The target is ThiS, a bacterial sulfur carrier protein, and the starting design is a helical minibinder of 88 residues. Every structure and binding outcome here comes from computation, not from experiment.

Target: MTLTINGEKKSFEKTSLNIRNLLELLDLPLDHIAVELNRSIIPKSQFAETPLADEDVIEIVRFVGGGKSSPSGQLII

Starting design: SKEEEFEELYKKYGFKKELKELGYSEKEIEAFKEFLMFEYNMGFHEEILEYANKKLNKFKKELIKKNGGKLTKKKPKISLFSFIRKNQ

Here is the predicted structure of the unmutated complex.
């Protein structure tokens, strides 16, 4: 399946994914992330219950914790 | 306590009211609050809330521009998180 993650298309050989599975594949911690799926903000309690479909658009957000005076909230994947 | 400080600042900036007026659901508002609380506890404190407030205000200005000078009560067609990410 093909997903758009933070503006970049990524292809996965798996045919069935949910938000939790995706985050695990990306090696991202579940406790430190906000997720939008197709413009909907998804609470963490629903990550495992929210299936992904081909061509879904996902925005994964956390502010950069690197500490300097940078104002950018750029996500690191 | 840090939790009490966060709650006071969160209410001071009016995030719940602003997101509700933009048409976000109660669940979405709570999910956004959880994100801010986590970042607050990571050591960004007031800076994360001030940063988020500035981004939300810029997002509202963009929505007003697209909607002919007014806000609607309907959830925006553009993504808040995409806006935040692209307008670093």
């Amino acid at each position: 399946m093909t997903l758009t993650i933070n503006g970049e298309k990524k292809s996965f050989e798996k045919t069935s994914l949910n938000i939790r599975n995706l985050l695990e594949l990306l090696d991202l911690p579940l406790d430190h992330i906000a997720v939008e799926l197709n413009r909907s903000i998804i609470p963490k309690s629903q990550f495992a219950e929210t299936p992904l479909a081909d061509e879904d658009v996902i925005e994964i957000v956390r502010f950069v914790g690197g500490g300097k005076s940078s104002p950018s909230g750029q996500l690191i994947i | 306590s840090k939790e009490e400080e966060f709650e006071e600042l969160y209410k001071k900036y009016g995030f719940k009211k602003e997101l509700k007026e933009l048409g976000y659901s109660e669940k979405e508002i709570e999910a956004f609050k959880e994100f801010l609380m986590f970042e607050y506890n990571m050591g960004f404190h007031e800076e994360i809330l001030e940063y988020a407030n500035k981004k939300l205000n810029k997002f509202k200005k963009e929505l007003i521009k697209k909607n002919g000078g007014k806000l609607t009560k309907k959830k925006p067609k553009i993504s808040l998180f995409s806006f935040i990410r692209k307008n670093q």

The binder's third helix lies across the target, with E28 on target I41, A31 on target P43, and F35 on target I33, A34, R62 and F63. Its fourth helix also reaches target F63. A binder loop running through K75 and S79 hydrogen-bonds to target E36, R39 and S40. In the fifth helix, F81 rests on the target's strands and R85 forms a salt bridge with target E59. Each trial alters the best design so far, called the parent.

Trial 1 makes the substitutions A52Q and L63V in the binder's fourth helix, where neither residue has a steady contact with the target. The pair is expected to enhance affinity and is carried forward. The new side chains make no steady contact either, while binder Y51 leaves target F63 and binder K77 loses its backbone hydrogen bond to target R39. The contacts do not explain the gain.

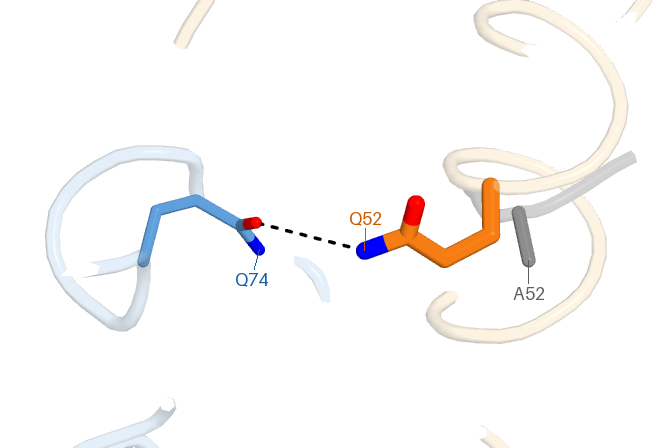
Binder substitution A52Q near target Q74, with the old side chain gray, the new one orange and the target blue. Only one of the repeated predictions is pictured each time, with dashes for its possible hydrogen bonds; only those that persist from model to model count as bonds in the text.

Trial 2 combines E28M and E47N. Binder E28 packs against target I41 and hydrogen-bonds to its backbone, whereas E47 has no steady partner. By the model, this variant is less likely to bind, so the parent stays. M28 lies against target S40 and I41, but the hydrogen bond is gone, as is the one from binder K75 to target R39. Methionine probably cannot replace the polar link that glutamate supplies, although E47N may contribute.

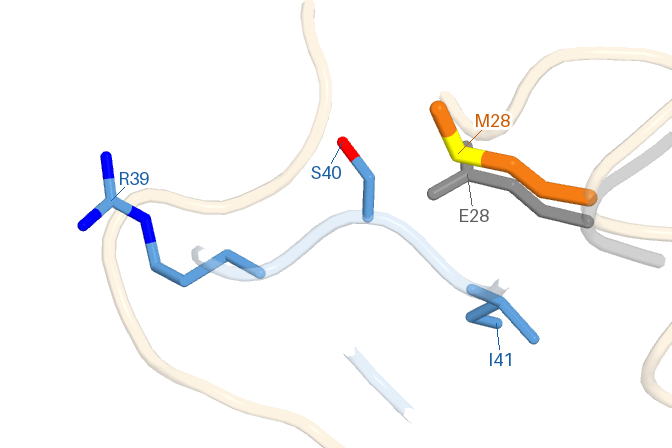
Binder substitution E28M with target R39, S40 and I41.

In trial 3, E34Q alters a third-helix residue touching target K44, and S82R alters one touching target E59. Predicted affinity is about unchanged, and the parent is retained. Q34 loses its contact, and R82 rests against target E59 without forming a salt bridge. Placing opposite charges near each other does not guarantee that they pair.

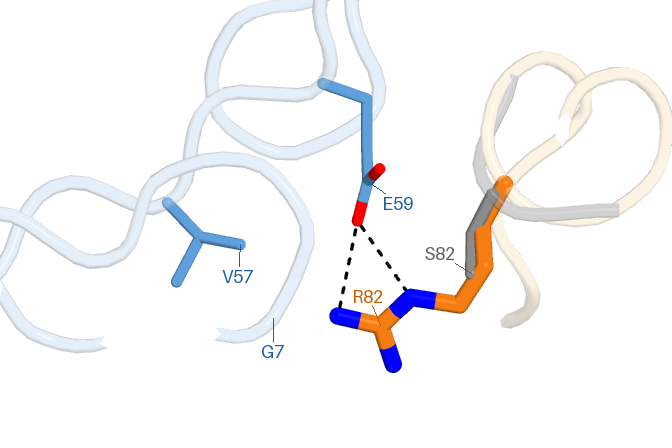
Binder substitution S82R with target G7, V57 and E59.

Trial 4 tests Y24E and H45N, both in binder loops. Y24 leans on target I41, and H45 has no steady contact. These substitutions are expected to hurt and are dropped. E24 only grazes target R39 and I41, N45 finds no partner, and binder L80 loses its backbone hydrogen bond to target E36. A charged side chain is probably poorer cover for the nonpolar isoleucine than an aromatic ring.

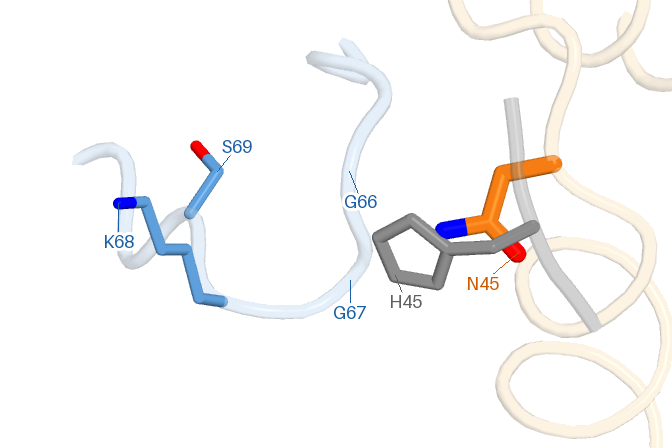
Binder substitution H45N with target G66, G67, K68 and S69.

Trial 5 pairs Y24M with I84L, replacing the tyrosine on target I41 and a fifth-helix isoleucine that just brushes target V61. The model expects reduced affinity, and the parent stands. M24 scarcely reaches target I41, and L84 has no steady contact. Both replacements at binder position 24 thin out the same contact, suggesting that the ring's size and shape matter, though neither is tested alone.

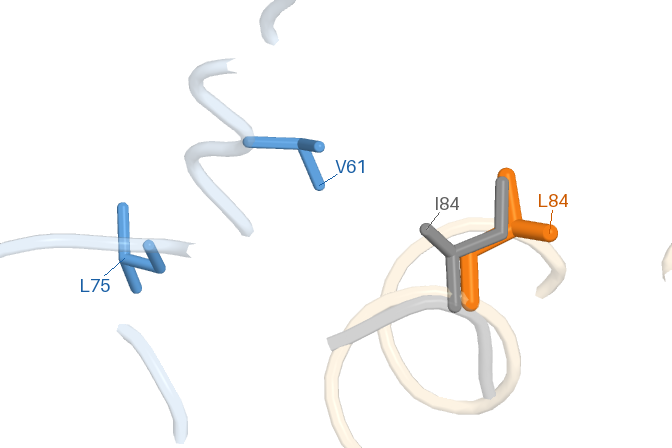
Binder substitution I84L with target V61 and L75.

Trial 6 introduces Q52T and L80Y. Binder Q52 has no steady contact, while the backbone of L80 hydrogen-bonds to target E36. The result is much less likely to bind, by the model, and is discarded. T52 finds no partner, Y80 hardly touches target E36, and binder positions 80 and 81 both lose their backbone bonds to it. A side chain can influence backbone bonds by changing how the chain sits, and the tyrosine may do so here.

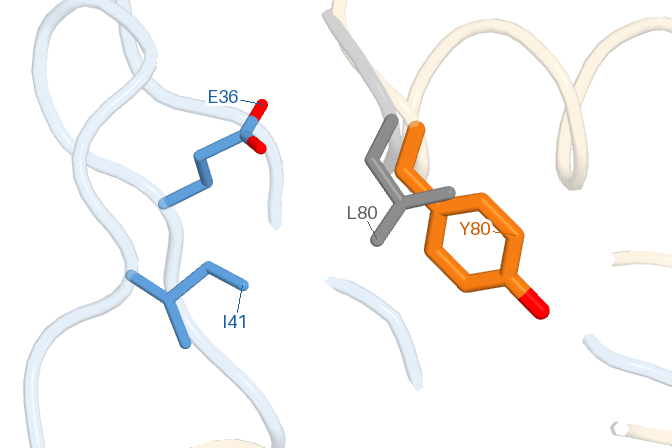
Binder substitution L80Y with target E36 and I41.

In trial 7, A31L replaces the alanine resting on target P43, and S79P replaces the loop serine that hydrogen-bonds to target E36. Together they are expected to hurt greatly, and neither is kept. The model cannot place this binder with confidence, so there are no new contacts to read. Leucine might crowd the target's proline, and a proline at binder position 79 lacks serine's hydroxyl and constrains the backbone. Either or both could be responsible.

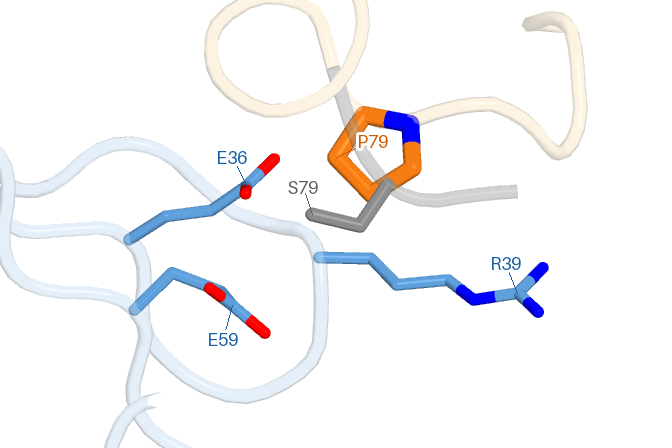
Binder substitution S79P with target E36, R39 and E59.

Trial 8 makes E39N and G43L. Binder E39, in the third helix, lies against target F63, and the loop residue G43 brushes target G66. Affinity is expected to fall, leaving the parent in place. N39 still touches target F63, and L43 now packs against target G66, so the contacts alone do not account for the decline. One possibility is that the loop needs a backbone shape that glycine adopts more easily than leucine.

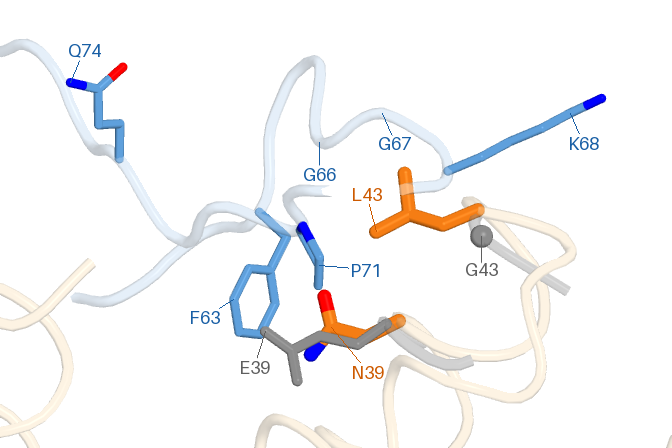
Binder substitutions E39N and G43L with target F63, G66, G67, K68, P71 and Q74.

Trial 9 changes the third helix with F38E and N41L. In the parent, F38 sits against target D31 and K44, and N41 has no steady contact. This design is more likely to bind, by the model, and becomes the parent. E38 forms a salt bridge with target K44, packs against target H32 and hydrogen-bonds to its backbone. Binder F35 also reaches target H32. A carboxylate seems to suit this polar patch better than a phenyl ring, although L41 could help indirectly, since leucine favors helices.

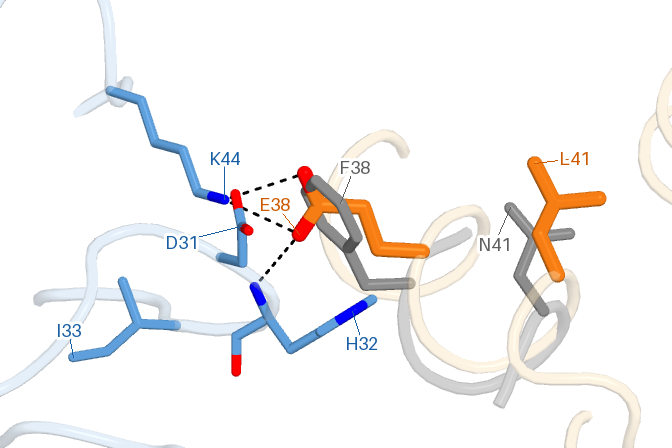
Binder substitutions F38E and N41L with target D31, H32, I33 and K44.

Trial 10 tries F81L and S82A. Binder F81 covers target A34, V35, E36, I41 and V61, and S82 touches target E59. The pair is expected neither to help nor to hurt, and is not adopted. L81 no longer reaches target I41 but keeps the other contacts and the backbone bond to target E36, while A82 stays against target E59. A smaller hydrophobic side chain appears sufficient at position 81.

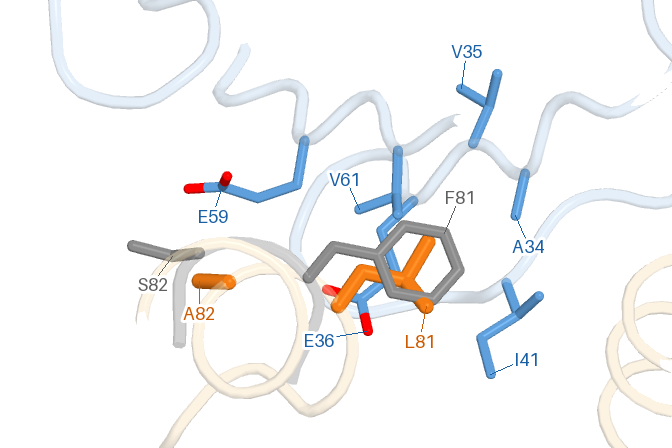
Binder substitutions F81L and S82A with target A34, V35, E36, I41, E59 and V61.

In trial 11, E39F changes the glutamate on target F63, and K77E changes a loop lysine that just grazes target R39. Predicted affinity holds level, so the parent remains. F39 spreads over target F63, G66, S72 and G73, and E77 forms a salt bridge with target R39. These additions look attractive, but a flexible, glycine-rich stretch and an exposed ion pair may offer little net benefit.

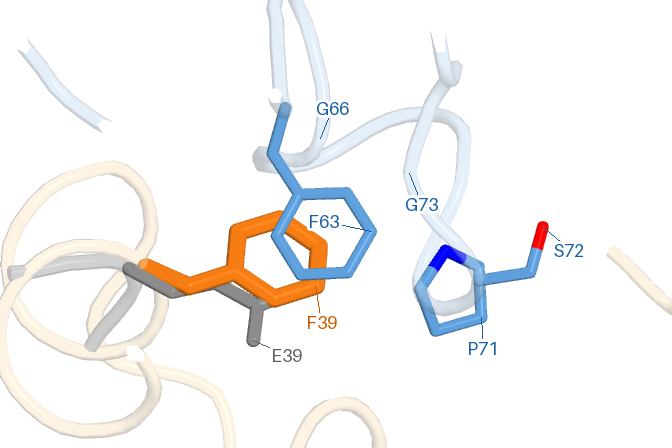
Binder substitution E39F with target F63, G66, P71, S72 and G73.

Trial 12 combines E38Y with E39F. Binder E38 holds target H32 and K44, and E39 touches target F63. The combination is expected to reduce affinity and is set aside. Y38 makes only glancing contact, losing both the salt bridge and the hydrogen bond, while F39 stays on target F63. Since E39F was tolerated in trial 11, losing E38 is the likelier cause, which agrees with trial 9.

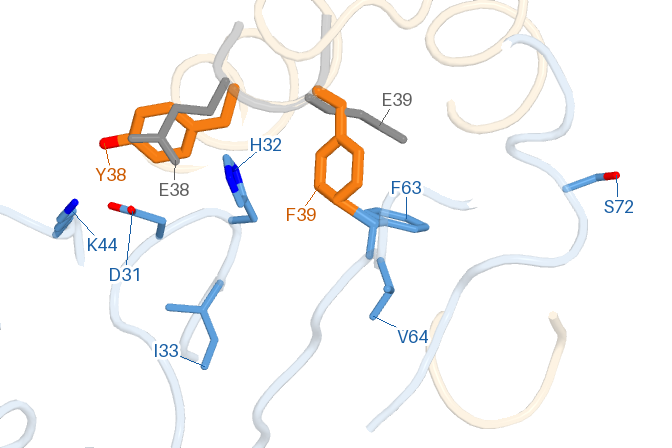
Binder substitutions E38Y and E39F with target D31, H32, I33, K44, F63, V64 and S72.

Trial 13 makes E39G and S82A, at the binder residues touching target F63 and E59, respectively. The model expects them to enhance affinity, and both are carried forward. G39 has little contact with target F63 and A82 remains on target E59, but binder I48 now packs against target F63 and binder F35 against target R62. Removing the glutamate may let these neighbors settle closer. S82A brought no gain alongside F81L in trial 10, which points toward E39G without isolating it.

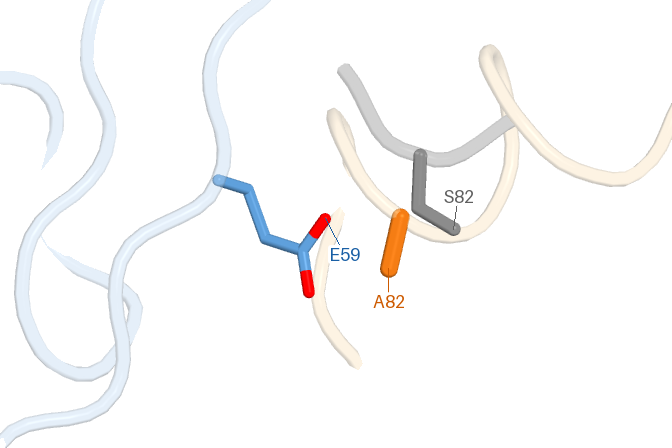
Binder substitution S82A with target E59.

Trial 14 tests F44I and I48E. In this parent, the loop residue F44 has no steady contact, and I48 rests on target F63. The variant is about as likely to bind as the parent, by the model, and is not kept. E48 touches target S72, while binder I44 and L36 take over on target F63. That ring may simply need nonpolar company, which several binder positions can provide.

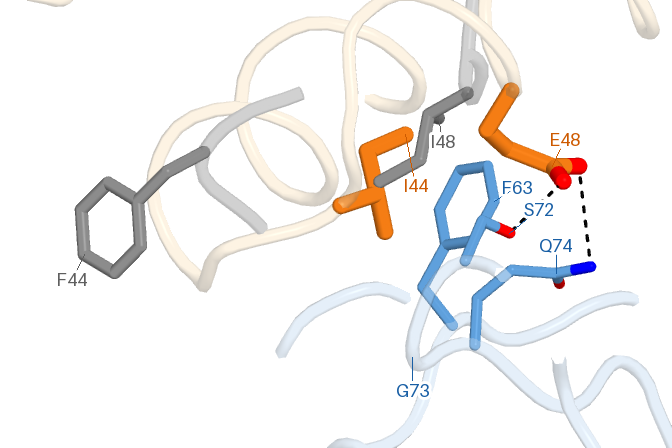
Binder substitutions F44I and I48E with target F63, S72, G73 and Q74, the old binder laid onto the new pose.

Trial 15 introduces K77R and L80K, at binder residues whose backbones hydrogen-bond to target R39 and E36, respectively. A large drop in affinity is expected, and the parent is kept. The binder shifts, and R77 gains a salt bridge with target E59 but lies close to the like-charged target R39. K80 has no steady contact, and binder K75 and S79 lose their bonds to target S40 and E36, although new backbone bonds form nearby. Repulsion may contribute, and as in trial 6, replacing L80 may unsettle this segment.

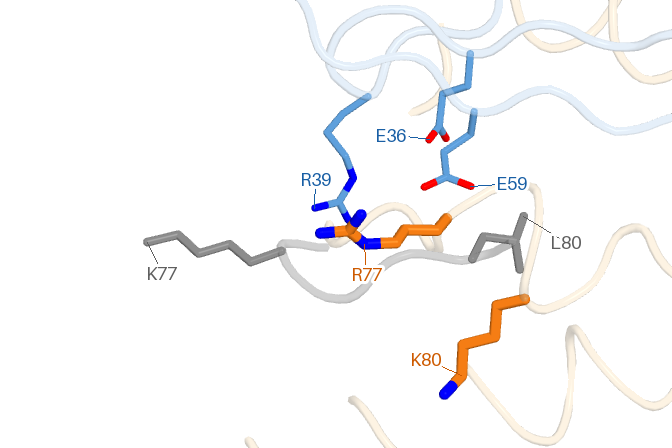
Binder substitutions K77R and L80K with target E36, R39 and E59, the old binder laid onto the new pose.

In trial 16, E30N alters a third-helix residue with no steady contact, and F81L alters the ring on the target's strands. No real change in affinity is expected, and the parent stays. N30 finds no partner, and L81 again keeps everything except target I41. The repeat supports the inference that position 81 need not be aromatic.

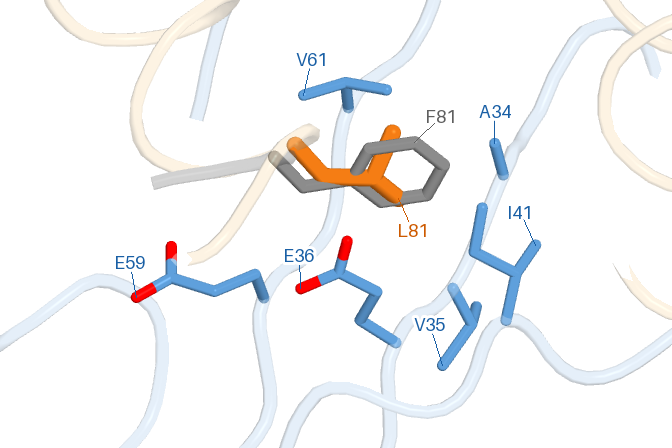
Binder substitution F81L with target A34, V35, E36, I41, E59 and V61.

Trial 17 pairs E28Y with E47D. Binder E28 hydrogen-bonds to the backbone of target I41, and E47 has no steady contact. These substitutions are expected to hurt severely and are dropped. Y28 lies on target S40 and I41 and bonds to target E36 instead, while D47 brushes target S72. Binder Y24, A31 and F35 lose contact with target I41, P43 and H32, respectively. The ring may displace its neighbors, and the lost backbone bond echoes trial 2, although both trials also change position 47.

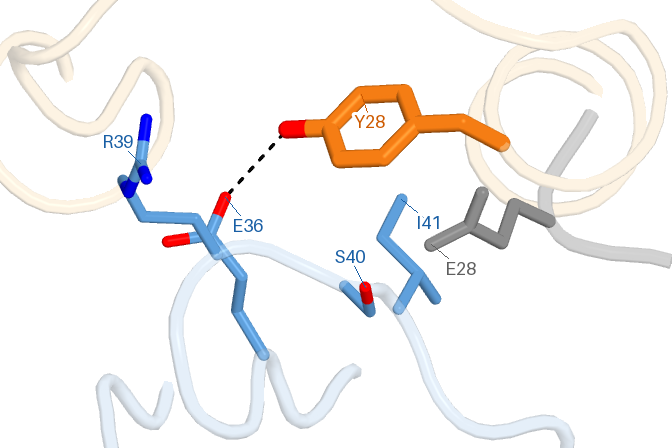
Binder substitution E28Y with target E36, R39, S40 and I41.

The best design overall comes from trial 13 and carries F38E, E39G, N41L, A52Q, L63V and S82A. By the model, it is far more likely to bind than the starting design, and its interface is predicted with confidence.

Final design: SKEEEFEELYKKYGFKKELKELGYSEKEIEAFKEFLMEGYLMGFHEEILEYQNKKLNKFKKEVIKKNGGKLTKKKPKISLFAFIRKNQ

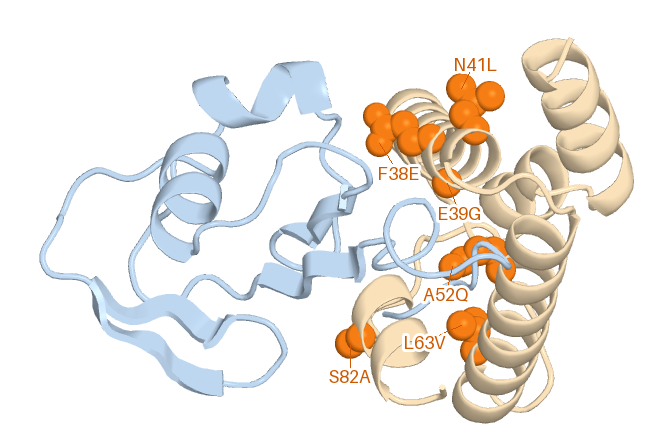
The final complex, with the target pale blue, the binder pale orange and the side chains that differ from the start as orange spheres.

For this target, the predictions favor a nonpolar core bordered by well-placed polar links. Binder F35 covers target H32 to A34 and V61 to F63, with M42 and I48 also on target F63. Position 81 takes a hydrophobic side chain, phenylalanine or leucine, against the target's strands. Tyrosine at 24 covers target I41, and small residues appear to suit position 31, against target P43, and position 39, beside target F63.

At the border, the predictions favor glutamate at binder 28 for the backbone of target I41, and glutamate at 38 for target H32 and K44. They also favor preserving the segment from K75 to F81, especially S79 and L80, which hydrogen-bonds to target E36, R39 and S40. Binder R85, never varied, pairs with target E59. The changes to avoid, each tested only alongside another, are replacing Y24, E28 or L80, an aromatic ring at 38, leucine at 31 or 43, proline at 79 and arginine at 77. Extra contacts with the target's glycine-rich tail bring no predicted gain.